Q: What chemical problem does this site on YdaF, a ribosomal N-acetyltransferase from Actinomycetota, pose?

A: It mixes hydrophobic patches, charged side chains and exposed strand backbone. A binder has to cover the greasy surfaces while giving partners to the polar groups it buries.

Q: The target sequence is: MLEPRQLSPGITMRLLRSGDEQAMAAAYVRNREYLSPWEPVRPDEYFTEAGQRADLMRRLAAEKASEGCSFGLFANDALVGRFNVASIVRGPFQSAGLGYWVDGGYAGRGLASAAVQEIVSTAHDQLGLHRIEASTLLHNAGSQRVLAKAGFQQIGMAPKYLHIAGRWQDHNLYQVILHNHL

The starting minibinder, our first baseline, is: MTYDEVLDWVRDRGYEILAVLKSRAGNRQLLKIIANKGGRFHKLYFFSDEKGQFSLYKALEVDADDVSGQH

In silico complex, binder last:
């Protein structure tokens, strides 16, 4: 299994595990207003421990099936970021998708950049992936900078790609190529 | 299936195609189709044989959290 890492002083990056749903719910409640312009509209259940337990169970099942790896950033016991490697598809694809956010109170400290760079390294060295894909809203300059710093390149734009903040919104599409052979 | 037949196959099953990503692995072509069906996001993976005929390799339902970077 992938090992926990000290991402920066006081911040541990590790796989989510059973029992984390309490910290997850607290983090989503704390960040509800901050994240709402960047996320799908969520039912109130999503902001409860039970709702986060359901999400966590799906993530852990995907991990057991080798279809994803879900990471959290932790400041002591508090979850301050989520980083999801998902849709791992092998065979001729060897690819995955990437989604993430950082707690509003921890924004601007380079945590997203550091975590995404760690994921790129892990995908190369431990997951053996050829490609990671990600997307951003057109006006999300912060996330675009994070992806650029981690070596992602824009490969296109998808009109009306995701239903975010109550409407279908255009996204820039990105990828990073890791292995090209062997 | 040909490339155009793949697009028809996907649409015939009620998917709205949002993006088509093409790549190659040697003599084989790879297609990754991002699609909406019933308000849910899907990734449909096709690859061709050496004669250019595509078949479905894998279909996944996708969480929006897994395809978008957030600030």
């Amino acid at each position: 299994m992938l090992e926990p890492r000290q991402l920066s002083p006081g911040i541990t990056m590790r796989l989510l595990r059973s029992g984390d749903e309490q910290a997850m719910a607290a983090a989503y409640v704390r960040n509800r207003e901050y994240l709402s312009p960047w996320e799908p509209v969520r039912p109130d259940e999503y902001f409860t421990e039970a709702g986060q337990r359901a999400d966590l169970m799906r993530r852990l099942a995907a991990e057991k099936a080798s279809e994803g790896c879900s990471f959290g950033l932790f400041a002591n016991d508090a979850l301050v970021g989520r980083f999801n490697v998902a849709s791992i598809v092998r065979g001729p694809f060897q690819s995955a998708g990437l989604g993430y956010w950082v707690d509003g109170g921890y924004a601007g400290r380079g945590l997203a950049s550091a975590a995404v760079q760690e994921i790129v390294s892990t995908a190369h060295d431990q997951l053996g992936l050829h490609r990671i894909e990600a997307s951003t809203l057109l006006h999300n300059a912060g996330s675009q900078r994070v992806l650029a710093k981690a070596g992602f390149q824009q490969i296109g734009m998808a009109p009306k790609y995701l239903h975010i903040a109550g409407r279908w919104q255009d996204h820039n599409l990105y990828q990073v190529i890791l292995h090209n052979h062997l | 299936m040909t490339y155009d037949e793949v697009l028809d196959w996907v649409r015939d099953r009620g998917y709205e195609i949002l993006a088509v990503l093409k790549s190659r692995a040697g003599n084989r072509q790879l297609l990754k189709i991002i699609a909406n069906k019933g308000g849910r996001f899907h990734k449909l993976y096709f690859f061709s044989d050496e004669k250019g005929q595509f078949s479905l390799y894998k279909a996944l339902e996708v969480d929006a959290d897994d395809v978008s970077g957030q600030h």

What kind of evidence is there?

A: All structures and binding effects are predicted; none of these binders has been made or assayed.

Q: What does the binder mutation F47V do?

A: F47, on strand 3, rests against target P92. With valine, predicted binding is greatly improved, and this mutant becomes the baseline. V47 touches target P92 and F93, while binder D66 gains a backbone hydrogen bond to target L98. Losing the bulky ring probably lets the binder settle better.

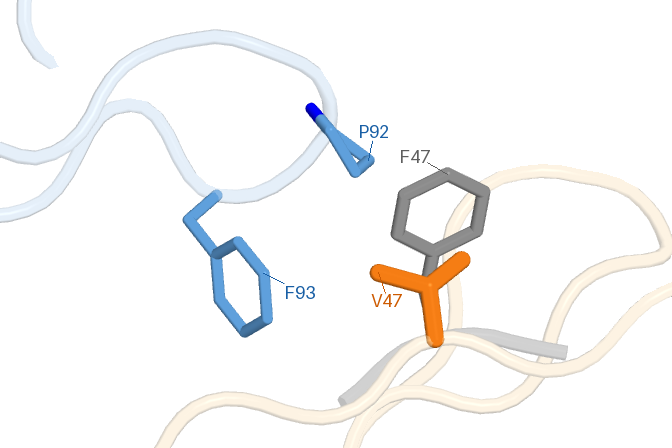
F47V beside target P92 and F93, with the old side chain gray, the new one orange and target residues blue. Only one of the repeated predictions is pictured each time, with dashes for its possible hydrogen bonds; only those that persist from model to model count as bonds in the text.

Q: What about L60F?

A: L60, on strand 4, contacts target S87. Predicted binding is reduced, so leucine stays. Phenylalanine also reaches target V89, but binder L18 loses target Y161 and binder K32 loses its hydrogen bond to target S95. The ring may displace the sheet.

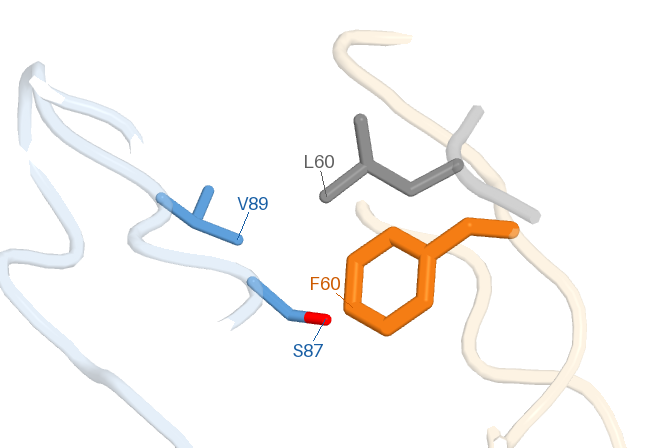
L60F with target S87 and V89.

Q: And N36S/D63N?

A: N36, on strand 2, touches target W168; loop residue D63 forms a salt bridge with target R58, near target D55. This pair sharply reduces predicted binding and is dropped. S36 has no steady partner, and N63 only grazes target R59. Either loss could matter.

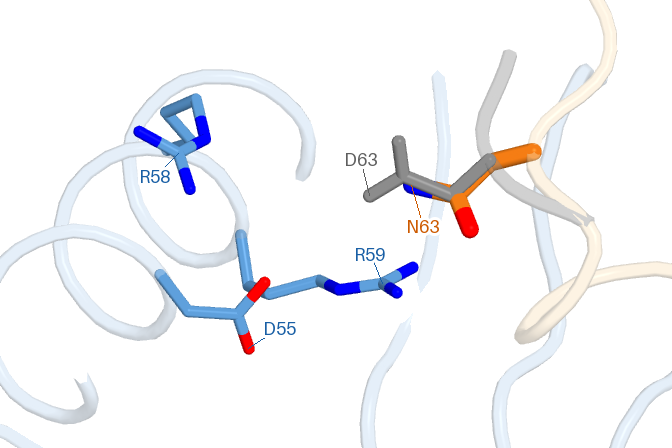
D63N with target D55, R58 and R59.

Q: How does Y57F/D63L fare?

A: Y57, on strand 4, lies against target V89, P92 and F93, and D63 has its salt bridge. Predicted binding is reduced, and the baseline stands. F57 keeps those neighbours and adds target R90, but L63 finds no lasting contact. The missing charge is a plausible cause, though the mutations are not separated.

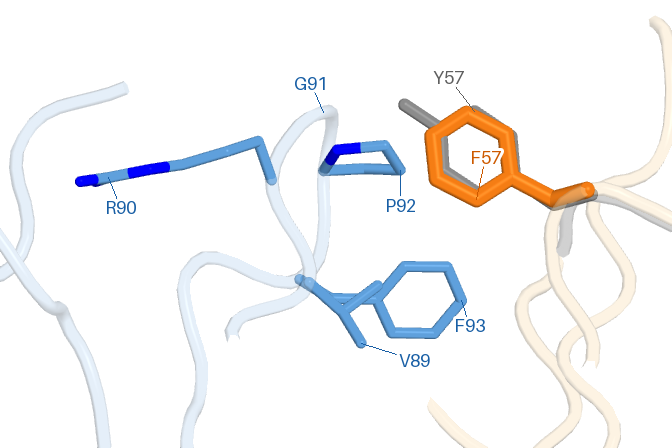
Y57F with target V89, R90, P92 and F93.

Q: What about D63N alone?

A: It neutralizes the carboxylate paired with target R58. Predicted binding is reduced, so aspartate stays. Asparagine merely brushes target R42, D55, R58 and R59, suggesting that this arginine-rich patch favors negative charge. The larger drop with N36S/D63N implies that N36S carries a cost there too.

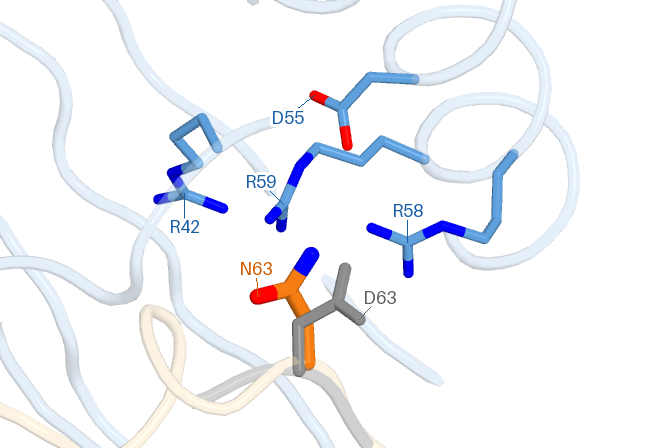
D63N with target R42, D55, R58 and R59.

Q: What happens with L30A?

A: L30, on strand 2, covers target P92 and F93. Alanine reduces predicted binding and is not kept. It reaches only F93, probably being too short to cover this hydrophobic loop.

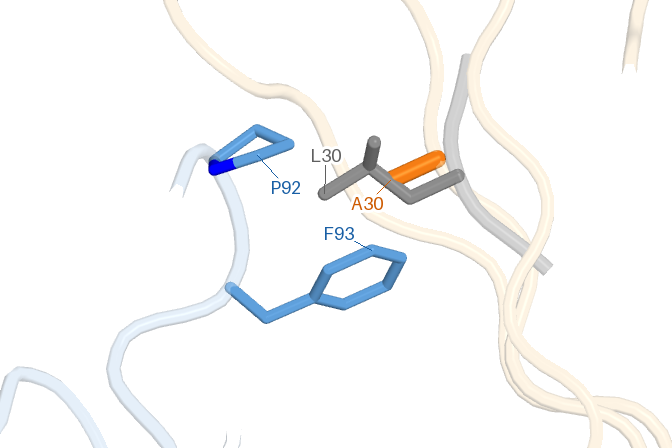
L30A with target P92 and F93.

Q: And H71W?

A: H71, ending the binder's tail, touches target Y34 and W38. Predicted binding is essentially unchanged, so histidine stays. Tryptophan contacts target W38, N140 and S143, but binder D66, V67 and S68 lose backbone hydrogen bonds. The gains and losses may cancel.

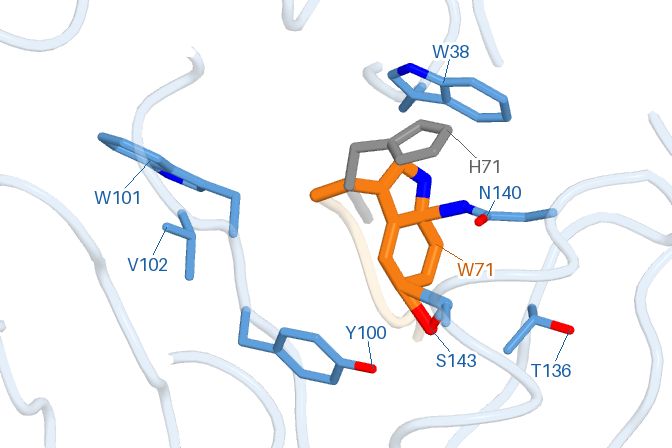
H71W with target W38, N140 and S143.

Q: What does I34S do?

A: I34, on strand 2, leans on target Y161. Predicted binding is greatly improved, making this the baseline. Serine keeps the contact and adds a hydrogen bond to Y161, while binder K43 gains a salt bridge to target E133. A small hydroxyl side chain seems to suit the partly polar tyrosine better than a branched hydrocarbon.

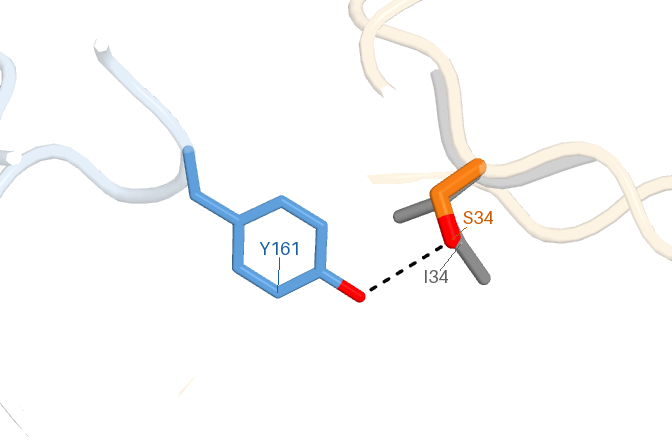
I34S with target Y161.

Q: How about K43N/S68H?

A: K43, on strand 3, pairs with target E133; tail residue S68 bonds backbone to backbone with target Y100. Predicted binding is about unchanged, and neither is kept. N43 has no steady contact, and binder S34 loses its hydrogen bond. H68 adds contacts with target W38, L98, S135, L162 and I164, perhaps compensating.

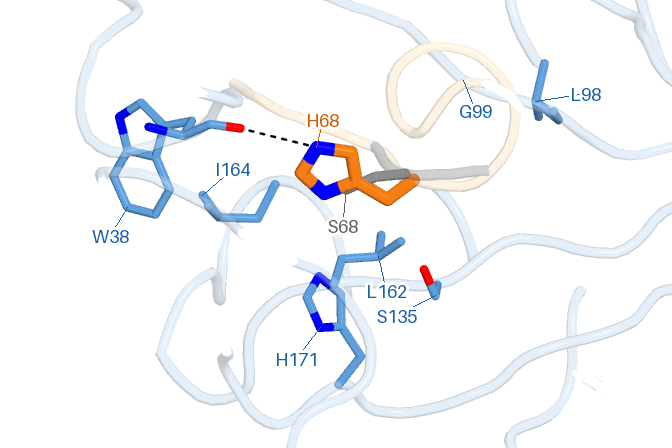
S68H with target W38, L98, S135, L162 and I164.

Q: And K32E/D65A?

A: K32, on strand 2, touches target F93, bonds to S95 and pairs with E133, but lies near the target's positive R131. Tail residue D65 pairs with target R42 and bonds to Y46, but lies near the target's negative E39. Predicted binding is improved, and both join the baseline. E32 now pairs with R131, though close to E133; A65 rests on target P40, and binder D63 picks up R42. The rearranged charges may fit better, but neither mutation can be credited alone.

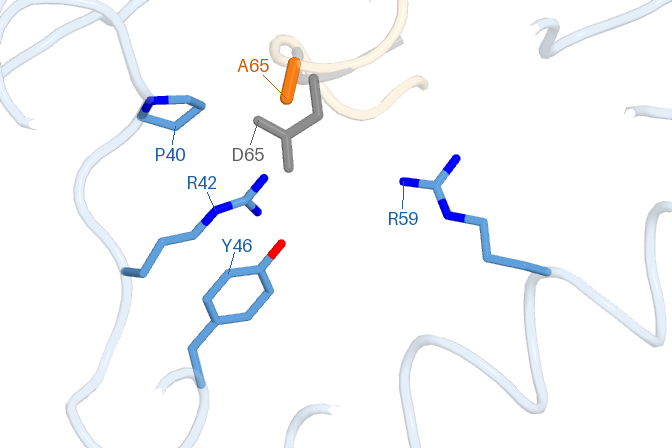
D65A with target P40, R42, Y46 and R59.

Q: What comes of Y57D/G69Q?

A: Y57 covers target V89, P92 and F93 and hydrogen-bonds to the target's G91 backbone. In the tail, G69's backbone bonds to target S135, N140 and S143. The mutant has reduced predicted binding and is set aside. D57 retains only F93, while Q69 adds contacts with target L98, Y100 and T136 as binder S68 loses its Y100 bond. A charge on the hydrophobic patch or a crowded tail could be responsible.

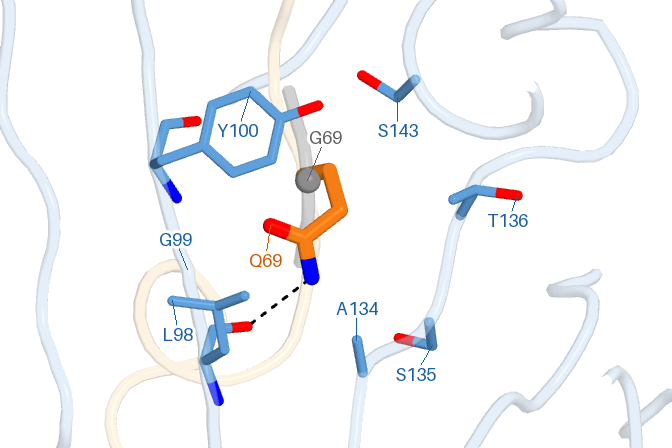
G69Q with target L98, Y100, S135, T136 and S143.

Q: What about V47A?

A: V47 touches target P92 and F93. Alanine leaves predicted binding roughly unchanged, so valine stays. A47 scarcely reaches either residue, suggesting that F47V helps mainly by removing bulk.

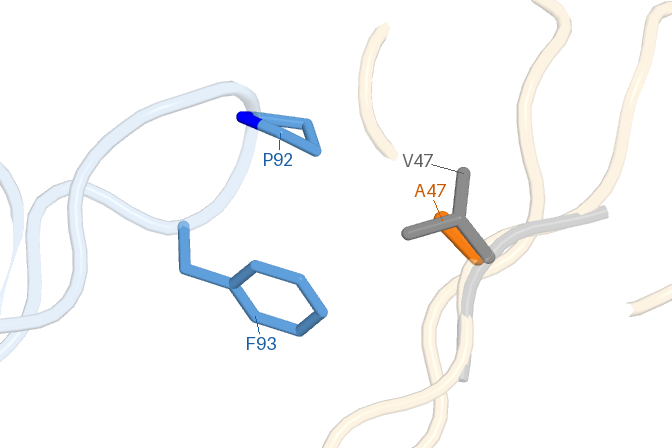
V47A with target P92 and F93.

Q: How does A19I/L30Y fare?

A: A19, on strand 1, touches target Y161, and L30 covers target P92 and F93. Predicted binding is reduced, and the baseline holds. I19 adds target A158 and L173, and Y30 keeps leucine's partners, but binder V47 loses P92. Crowding is possible, though the contacts do not show which mutation is responsible.

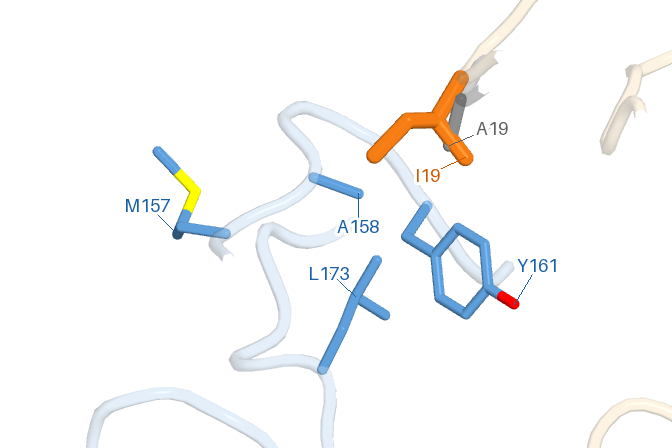
A19I with target A158, Y161 and L173.

Q: And Q70H/H71N?

A: Q70 lies against target W38, E39, Y100 and W101, and H71 against W38. Predicted binding is practically unchanged, and neither is adopted. H70 hydrogen-bonds to target Y34, W38 and N140 and retains a backbone bond to Y100; N71 moves to target A112 and V146. The tip apparently tolerates different arrangements.

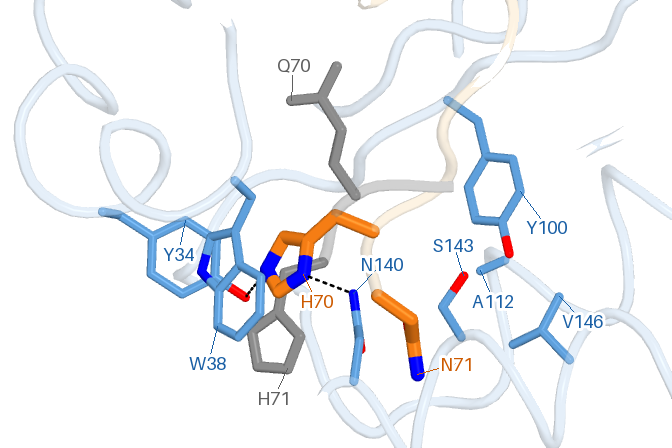
Q70H/H71N with target Y34, W38, Y100, A112, N140 and V146.

Q: What does S68A do?

A: S68 makes backbone hydrogen bonds with target L98 and Y100. Predicted binding is effectively unchanged, and serine stays. Alanine makes the same bonds, so the hydroxyl looks dispensable.

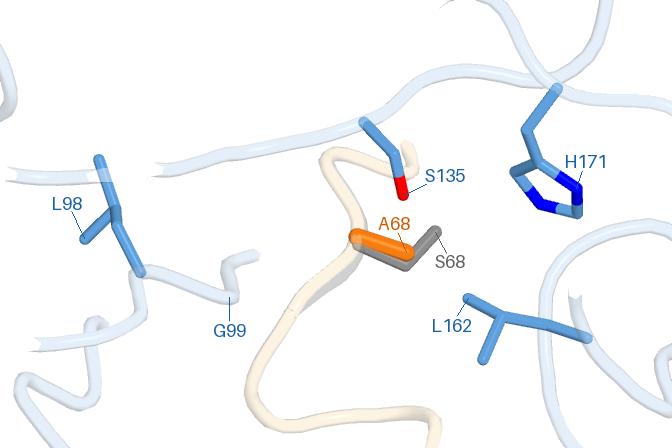
S68A with target L98, G99 and S135.

Q: And G39A?

A: G39, in a binder loop, only skims target W168. Predicted binding is about unchanged, so glycine stays. Alanine's contact is just as marginal, presumably because it sits at the interface's rim.

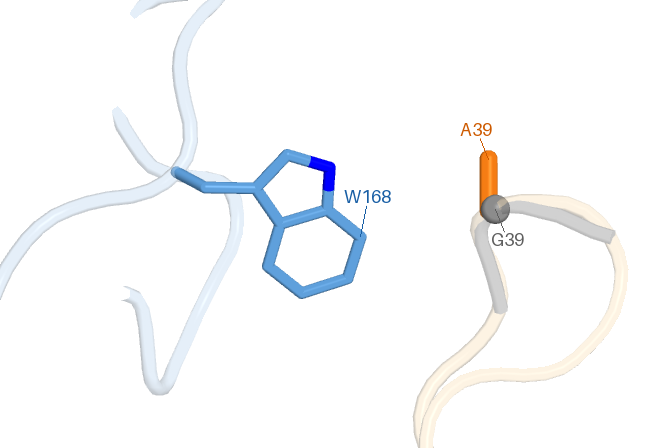
G39A with target W168.

Q: Which design ranks best overall?

A: The K32E/I34S/F47V/D65A mutant, with predicted binding greatly improved over the start and a confidently modelled interface: MTYDEVLDWVRDRGYEILAVLKSRAGNRQLLEISANKGGRFHKLYFVSDEKGQFSLYKALEVDAADVSGQH

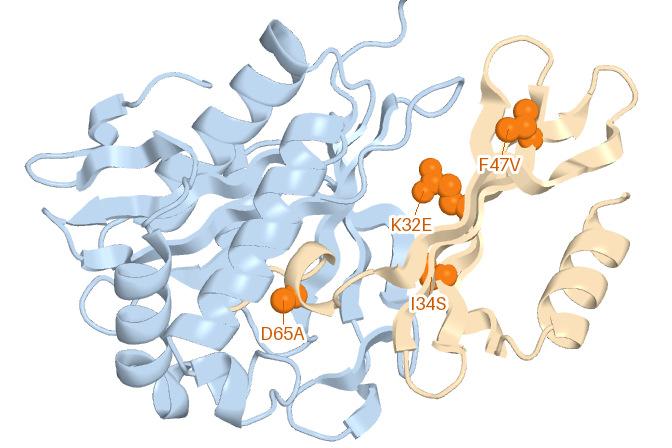
The final complex, with the target pale blue, the binder pale orange and side chains differing from the start as orange spheres.

Q: What does this target want from a binder?

A: Around target V89, P92 and F93, the predictions favor hydrophobic cover of suitable size: binder L30, aromatic Y45 and Y57, and a small residue at 47. They favor binder S34 against target Y161, probably N36 against target W168, and negative D63 by the target's arginines. Binder E32, facing target R131, and A65, on target P40, are supported only as a pair.

The binder's tail, from 66 to 70, bonds through its backbone to target L98, G99, Y100 and S135, and tolerates some side-chain changes at 68, 70 and 71. The predictions disfavor phenylalanine at binder 47 or 60, alanine at 30 and a neutral residue at 63. Extra contacts from a larger side chain are no sure gain when they disturb those already in place.